# Nanobody variants against a ThiS family protein

The target is a ThiS family protein from Planctomycetaceae.

Target sequence: MPRVFIPPHVRRLVDGQKQIEVEGSTVEKLVSNLDAQYPGVREVLCLDGALKPGLAVAVDGSMSNRGLHQSVKQESEVHFLPAVGGG

Starting nanobody (numbered sequentially, not by an antibody scheme): QVQLVESGGGLVQAGGSLTLSCVASGRTFGIEYMGWFRQAPGKEREFVAAIYLDADITNYADSVKGRFTISRDDAKNTVYLQMNSLKPEETAVYYCAAMRVVDYDSIELIPVYWGQGTQVTVSS

Modelled complex:
């Protein structure tokens, strides 16, 4: 299962866990499956069908420019992190 | 309280290389990124590169991708910026910054500590 690293502002919604194994082949599916187990997670990560402005996702150490559409492998590590750089 | 001290600036010819260092000291609670910004005379301070401390995930301004590399040595509390293939327009004061999220509702990442800066001059 992909391993999702939970940012500090979301950890309260997931019983204080820093990382959670979650099924999904895209970031969107990971978010949906997290929210199904921990109601409220989607609302704090997403806005209007996309990741919140100011939030980014990295998969296996690489920043993604595809957001929720980013593909995820079975053994992937997924980080939600503050966006930096702006543009 | 975090204190940041830059070093490694100087004069270099176009096409040359420099390595900047930033030594951090003090308590780093809540600091999520370390990074580099630069300010040329008469211009606004602009983002150059950053490293996410929890996982060493890096990000770069488009203008420096492929030429600059940010890295860190956690044992020395030091962040490095390797600058290769330098251009005259990259002449600026380079600042180290420590960044924190100050509003989790809007996810606003802000530099909250700055170094004093180090001058980089690239001659043509």
């Amino acid at each position: 299962m992909p391993r999702v690293f939970i940012p500090p502002h979301v950890r309260r919604l997931v019983d204080g866990q820093k990382q959670i194994e979650v099924e999904g082949s895209t970031v969107e599916k990971l978010v949906s499956n997290l929210d199904a187990q921990y109601p409220g997670v989607r609302e704090v990560l997403c806005l209007d069908g996309a990741l919140k402005p100011g939030l980014a996702v990295a998969v296996d150490g690489s920043m993604s420019n595809r957001g929720l559409h980013q593909s995820v492998k079975q053994e992937s590590e997924v980080h939600f992190l503050p966006a930096v750089g702006g543009g | 309280q975090v204190q940041l001290v830059e070093s490694g600036g100087g004069l270099v010819q176009a096409g040359g290389s420099l390595t900047l260092s930033c030594v951090a000291s003090g308590r780093t609670f809540g600091i999520e990124y370390m990074g580099w910004f630069r300010q040329a005379p008469g211009k606004e301070r602009e983002f150059v590169a950053a490293i996410y401390l929890d996982a060493d995930i890096t990000n770069y301004a488009d203008s420096v991708k492929g030429r600059f590399t940010i890295s860190r040595d956690d044992a020395k509390n030091t962040v490095y910026l390797q600058m290769n293939s330098l251009k005259p327009e990259e002449t600026a004061v380079y600042y180290c910054a420590a960044m924190r999220v100050v509003d989790y509702d809007s996810i606003e990442l802000i530099p909250v500590y700055w170094g004093q800066g180090t001058q980089v001059t690239v001659s043509s």

Every structure and binding outcome here comes from prediction, with nothing measured.

## D103->S and L109->I

In the binder's CDR3, D103 had no steady contact, while L109 lay against the target's P82 and V84. With D103->S and L109->I, predicted affinity decreased sharply. Both positions kept their contact patterns, though binder N59 lost target V84. Neither change could be blamed individually.

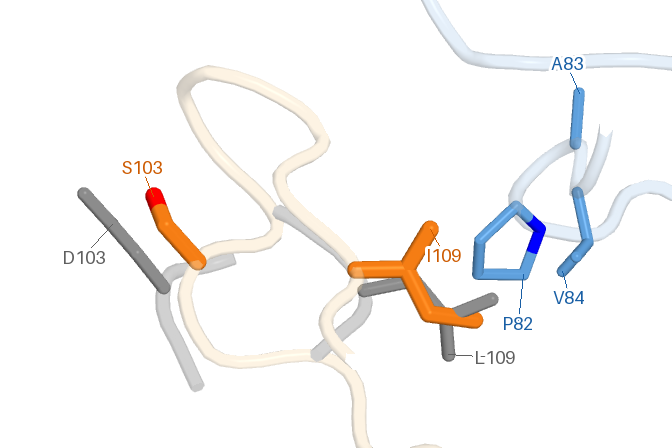
L109->I and D103->S beside target P82, A83 and V84, with old side chains gray, new ones orange and target residues blue. Here and below, any dashes link polar atoms that lie close in one sampled model; a bond that most other predictions lack is treated as absent in the text.

## Y33->F

Y33->F removed the hydroxyl from a CDR1 residue that touched target P82 and V84 and hydrogen-bonded to the P82 backbone. The variant scored far below the starting design. F33 retained only V84, and although binder Y52 took over the bond, N59 and L109 lost V84. The hydroxyl probably helped anchor this pose.

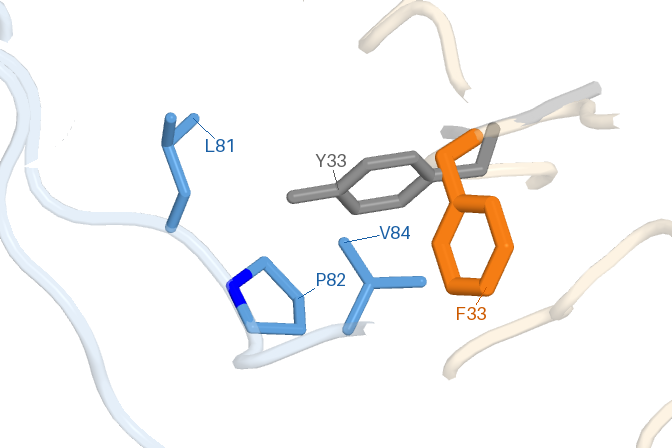
Y33->F with target L81, P82 and V84.

## V101->I and D105->E

V101->I and D105->E enlarged CDR3 residues that respectively touched target P82 and grazed K52. The modelled interface deteriorated greatly. I101 kept P82, E105 reached H9, and binder T58 gained backbone hydrogen bonds to target G61 and M63. Binder A55 lost H79 and N59 lost V84, but this mixed picture did not clearly explain the drop.

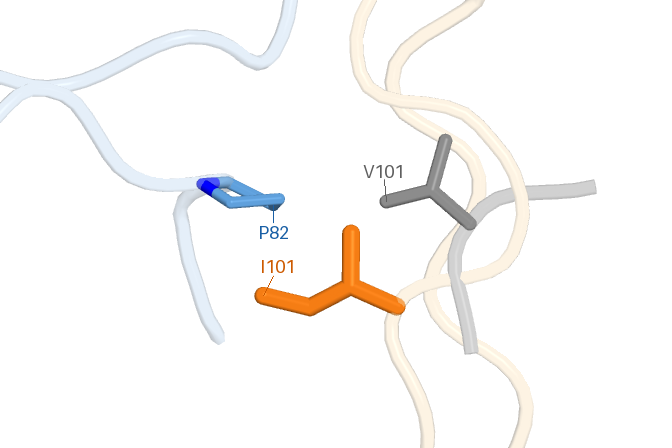
V101->I beside target P82.

## A55->Y and D105->E

A55, in CDR2, touched target H79, and D105 only brushed K52. Combining A55->Y with D105->E gave lower predicted affinity than the starting design. Y55 added target F5, E105 still only brushed K52, and binder N59 again lost V84. An added aromatic contact was evidently not enough here.

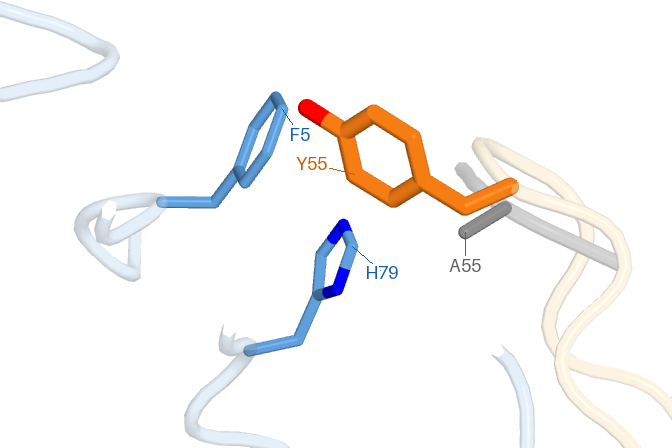
A55->Y with target F5 and H79.

## V101->I, D105->E and V112->D

V101->I and D105->E, at the positions by target P82 and K52, were joined by V112->D at a CDR3 position without steady contact. Predicted affinity increased, making this the best design so far, and all three changes were carried forward.

I101 touched P82 and E105 touched H9 in a shifted pose. Framework F37 met target G85 and G86, Y52 met M63, and Y33 gave up P82. Only V112->D separated this variant from the earlier unfavorable pair, so it made the difference in this background. D112 had no steady contact either, suggesting an indirect effect, perhaps on loop shape.

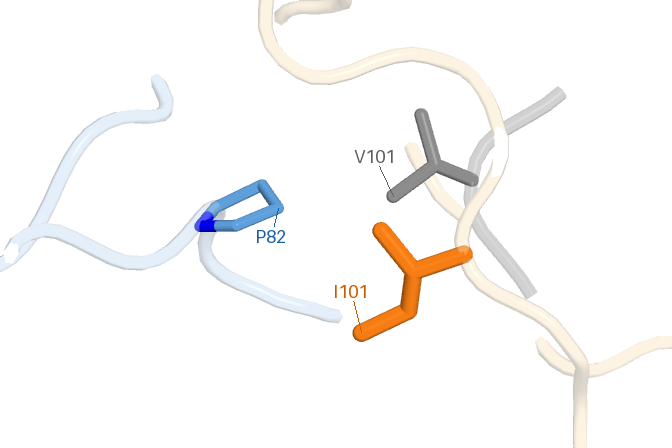
V101->I beside target P82, with the old binder laid onto the new pose.

## Y104->I

Y104->I replaced a CDR3 ring that now spanned target P7, P8, H9 and P82. The variant scored below the best design so far. I104 merely grazed H9, the pose moved, and binder F37 lost G85 and G86. A broad aromatic face probably suits this proline-rich patch better than a compact branched side chain.

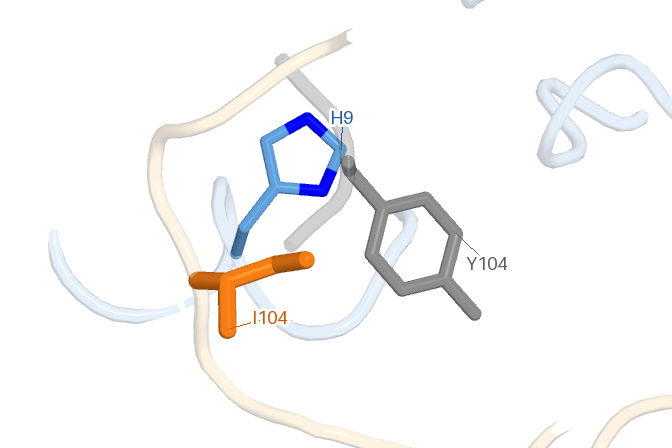
Y104->I near target H9, with the old binder laid onto the new pose.

## I101->T

I101->T put a smaller, polar residue where CDR3 rested on target P82. Predicted affinity was lower. T101 made no steady contact, and although its neighbor V102 reached P82, F37 lost target G85 and G86. The proline ring likely favors a nonpolar partner here.

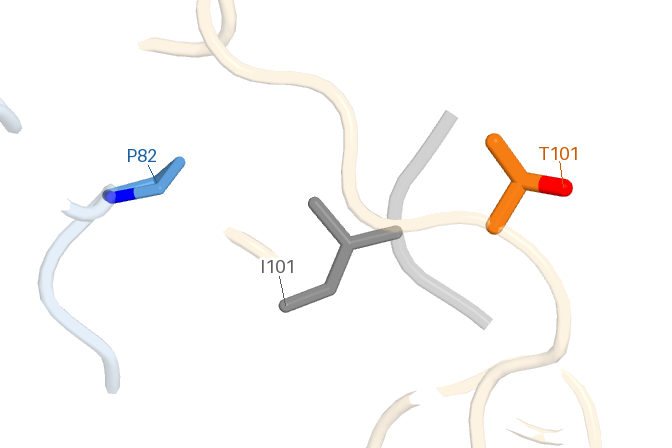
I101->T beside target P82.

## I57->S and E105->Q

CDR2's I57 covered target A58, G61, H79 and L81, while E105 touched H9. After I57->S and E105->Q, the modelled interface deteriorated severely. The pose shifted, with S57 keeping only G61 and Q105 scarcely reaching H9. Lost hydrophobic coverage of the target's strands is a plausible cause, though removing the charge may also have mattered.

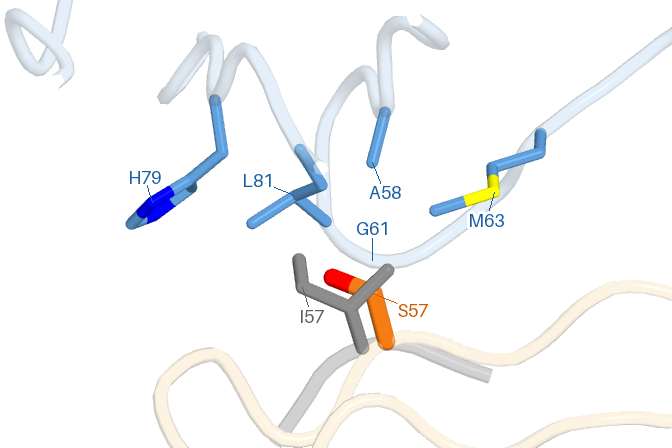
I57->S with target A58, G61, M63, H79 and L81.

## Y104->L, L109->N and P111->H

Y104->L, L109->N and P111->H all altered CDR3. Y104 covered target P7, P8, H9 and P82, L109 touched P82 and V84 and shared a backbone hydrogen bond with G85, and P111 touched V84. The variant scored far below the best design so far. It could not be placed reliably on the target, so its contacts were unknown. Disturbing several nonpolar contacts together may have been too much.

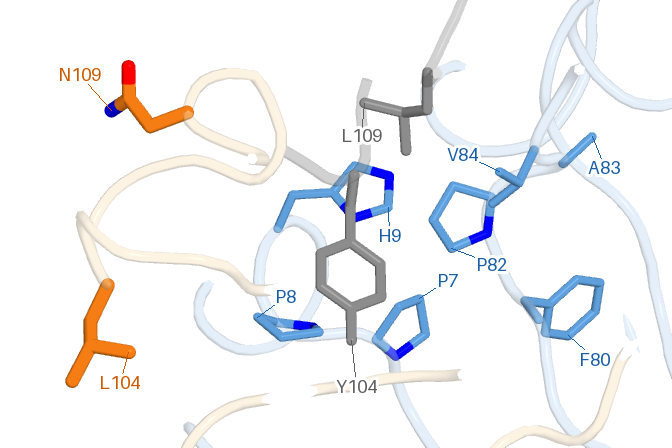
Y104->L and L109->N laid onto the earlier design's pose, with target P7, P8, H9, F80, P82, A83 and V84.

## I110->Y

I110->Y enlarged the CDR3 residue resting against the target's terminal G87. Predicted affinity decreased. Y110 hardly met G87, binder F37 lost G86, and T58 lost its hydrogen bonds to G61. The ring may have fitted poorly beside the glycine tail.

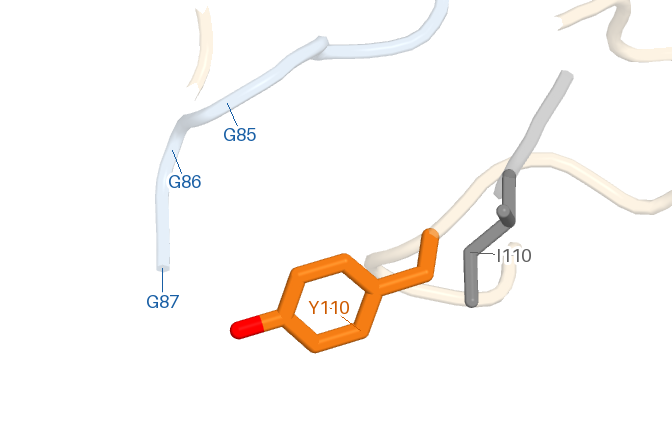
I110->Y with target G85, G86 and G87.

## L109->I

L109->I, now alone, reshaped the residue that touched target P82 and V84 and bonded to the G85 backbone. The modelled interface improved, and this became the best design so far. I109 kept P82 and the G85 bond but lost V84, and binder T58 lost a bond to G61, so contacts did not explain the gain. The same change had scored poorly alongside D103->S in the starting design, so its value probably depends on context.

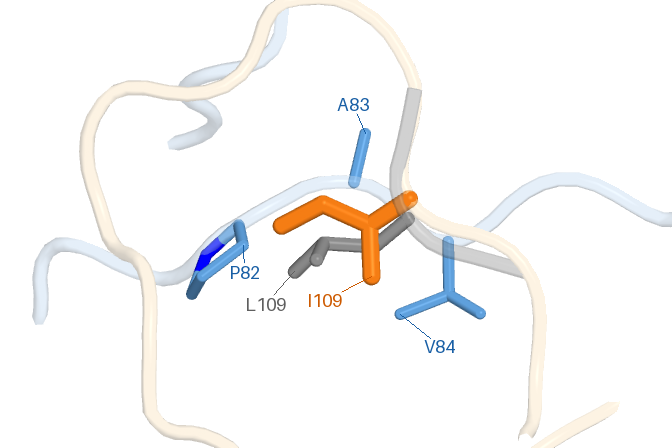
L109->I with target P82, A83 and V84.

## Y33->N

Y33->N put a small amide in place of a ring that by now touched only target V84. Predicted affinity was much lower. N33 made only glancing contact, binder P111 also lost V84, and framework R45 lost a hydrogen bond to the G86 backbone. The tyrosine probably helped enclose the valine.

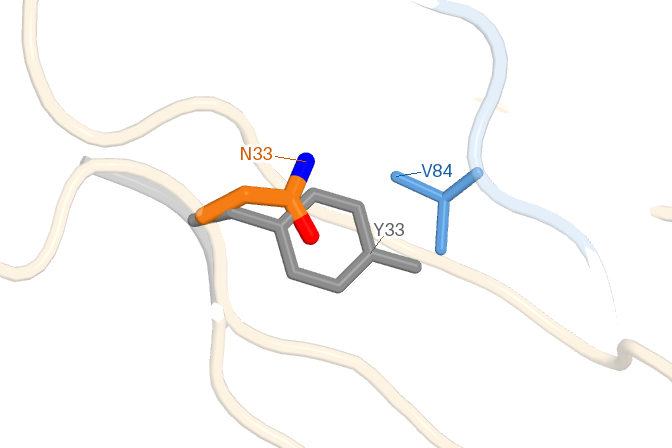
Y33->N beside target V84.

## Y33->W, Y104->W and I107->F

Y33->W, Y104->W and I107->F enlarged the residues touching, respectively, target V84, the patch of P7, P8, H9 and P82, and P53. The variant scored below the best design so far.

W33 added L81, A83 and a hydrogen bond to the P82 backbone, W104 added L81, and F107 traded P53 for K52, G54, L55 and P82. However, binder F37 and R45 lost their hold on the glycine tail. The combined bulk may have bought local contacts at the expense of overall fit.

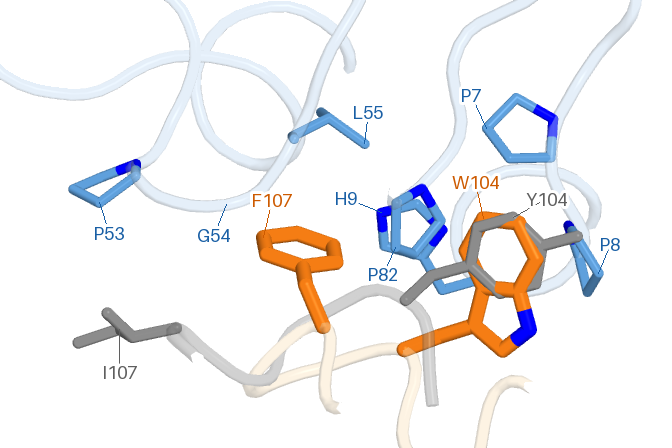
Y104->W and I107->F with target P7, P8, H9, P53, G54, L55 and P82.

## T58->S, E105->L and P111->K

CDR2's T58 formed backbone hydrogen bonds with target G61 and M63, E105 touched H9, and P111 touched V84. With T58->S, E105->L and P111->K, predicted affinity decreased steeply. In the shifted pose, S58 only skimmed G61, and neither L105 nor K111 held a steady contact. Losses across separate patches likely added up, though no change was isolated.

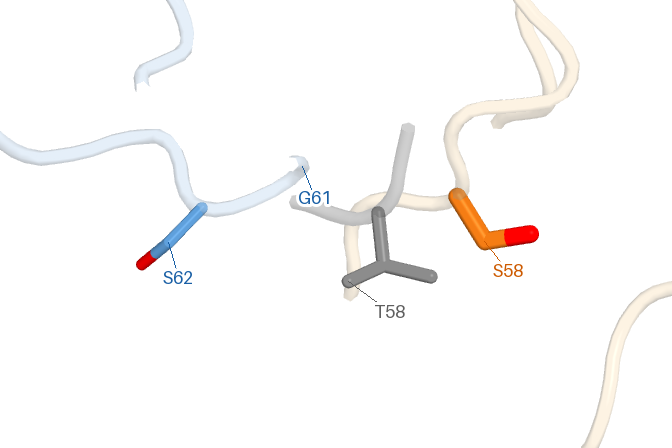
T58->S with target G61 and S62.

## I110->S

I110->S shortened the side chain against target G87. The modelled interface deteriorated. S110 had no steady contact, and binder F37 and R45 both lost G86. Together with the tyrosine result, this suggested that a medium-sized aliphatic residue best supports the tail.

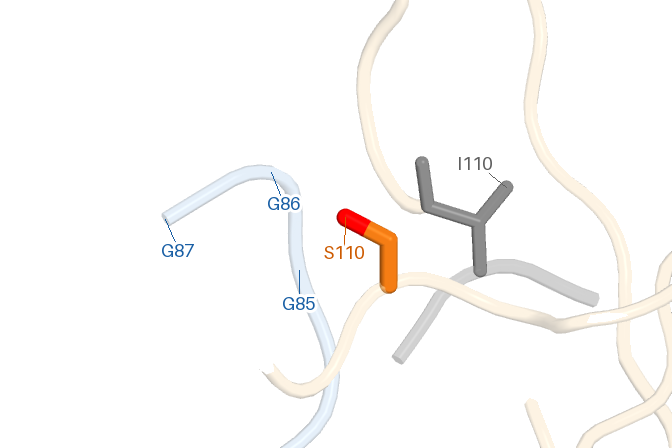
I110->S with target G85, G86 and G87.

## A55->Y and I107->P

A55->Y and I107->P changed the residues touching target H79 and P53, respectively. The variant scored above the best design so far and replaced it, carrying both changes forward. Y55 added F5, P107 kept P53, and binder T58 regained a bond to G61. Aromatic packing or a stiffer CDR3 could have helped. Neither was tested alone, and Y55 had made the same contacts in an earlier variant that scored poorly.

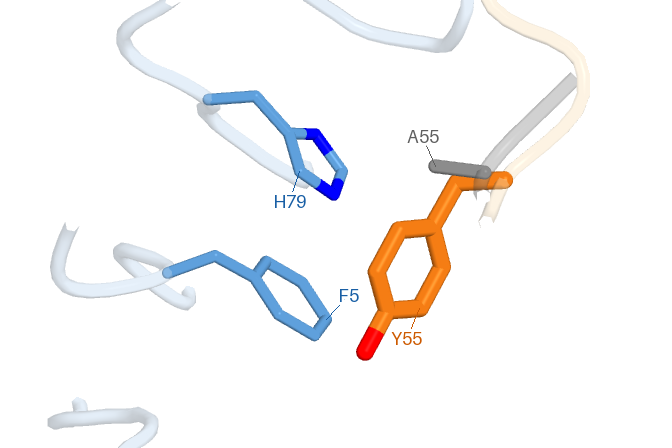
A55->Y with target F5 and H79.

## T58->H and S106->Y

T58 had backbone bonds to target G61 and M63, plus a further hydrogen bond to the G61 backbone, while CDR3's S106 grazed P53 and G54. T58->H with S106->Y gave lower predicted affinity. H58 kept only the backbone-to-backbone bonds, and Y106 found no steady partner. Losing the threonine hydroxyl may have contributed, though the changes were not separated.

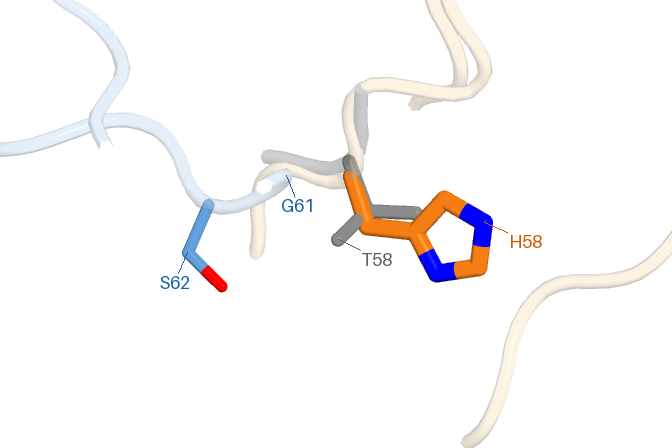
T58->H with target G61 and S62.

## N59->V

N59->V made a CDR2 residue touching target M63 nonpolar. The modelled interface deteriorated markedly. V59 kept M63, but the pose moved, binder T58 lost its bonds to G61, and Y55 lost F5 while gaining L81. Asparagine probably helped keep CDR2 aligned with the target.

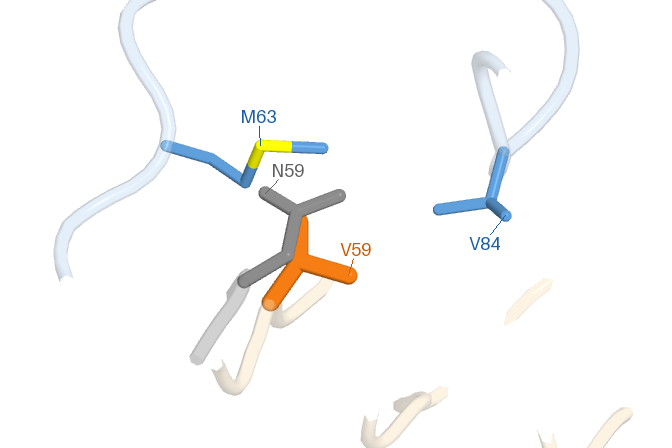
N59->V with target M63 and V84.

## The resulting design

The best design overall carried A55->Y, V101->I, D105->E, I107->P, L109->I and V112->D. It scored far above the start, with a confidently predicted interface.

Final sequence: QVQLVESGGGLVQAGGSLTLSCVASGRTFGIEYMGWFRQAPGKEREFVAAIYLDYDITNYADSVKGRFTISRDDAKNTVYLQMNSLKPEETAVYYCAAMRIVDYESPEIIPDYWGQGTQVTVSS

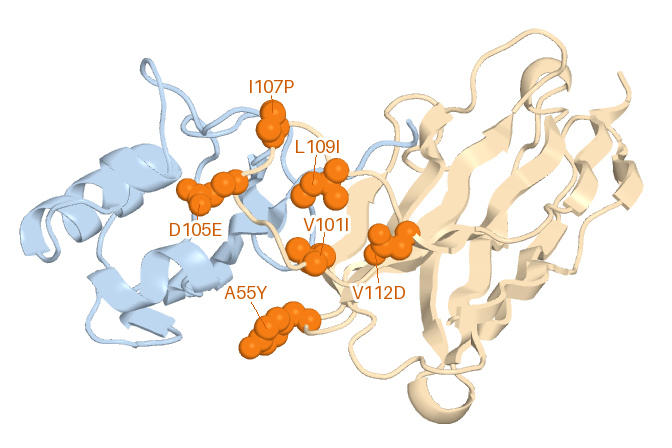
The whole final complex, with the target pale blue, the binder pale orange and side chains that differ from the start as orange spheres.

## What this target wants from a binder

The predictions favor nonpolar cover around target P82 and V84, supplied by binder Y33, M99, I101, I109 and P111, with aromatic Y104 bridging P82 to P7, P8 and H9. The target's glycine tail is held by framework F37 and W114, a backbone bond from I109, and aliphatic I110.

In CDR2, the favored arrangement has hydrophobic I57 over target A58, H79 and L81, Y52 bonding to the P82 backbone, T58 pairing with G61 and M63, and polar N59 alongside. Y55, E105, P107 and D112 were favored within particular combinations and may not transfer individually.

The models argue against small polar residues at binder positions 33, 101 and 110, and probably 57. They also disfavor isoleucine at 104, tyrosine at 110, valine at 59 and adding several bulky rings at once. Extra local contacts did not reliably raise predicted affinity, and variants that loosened the tail or the G61 pairing usually scored lower.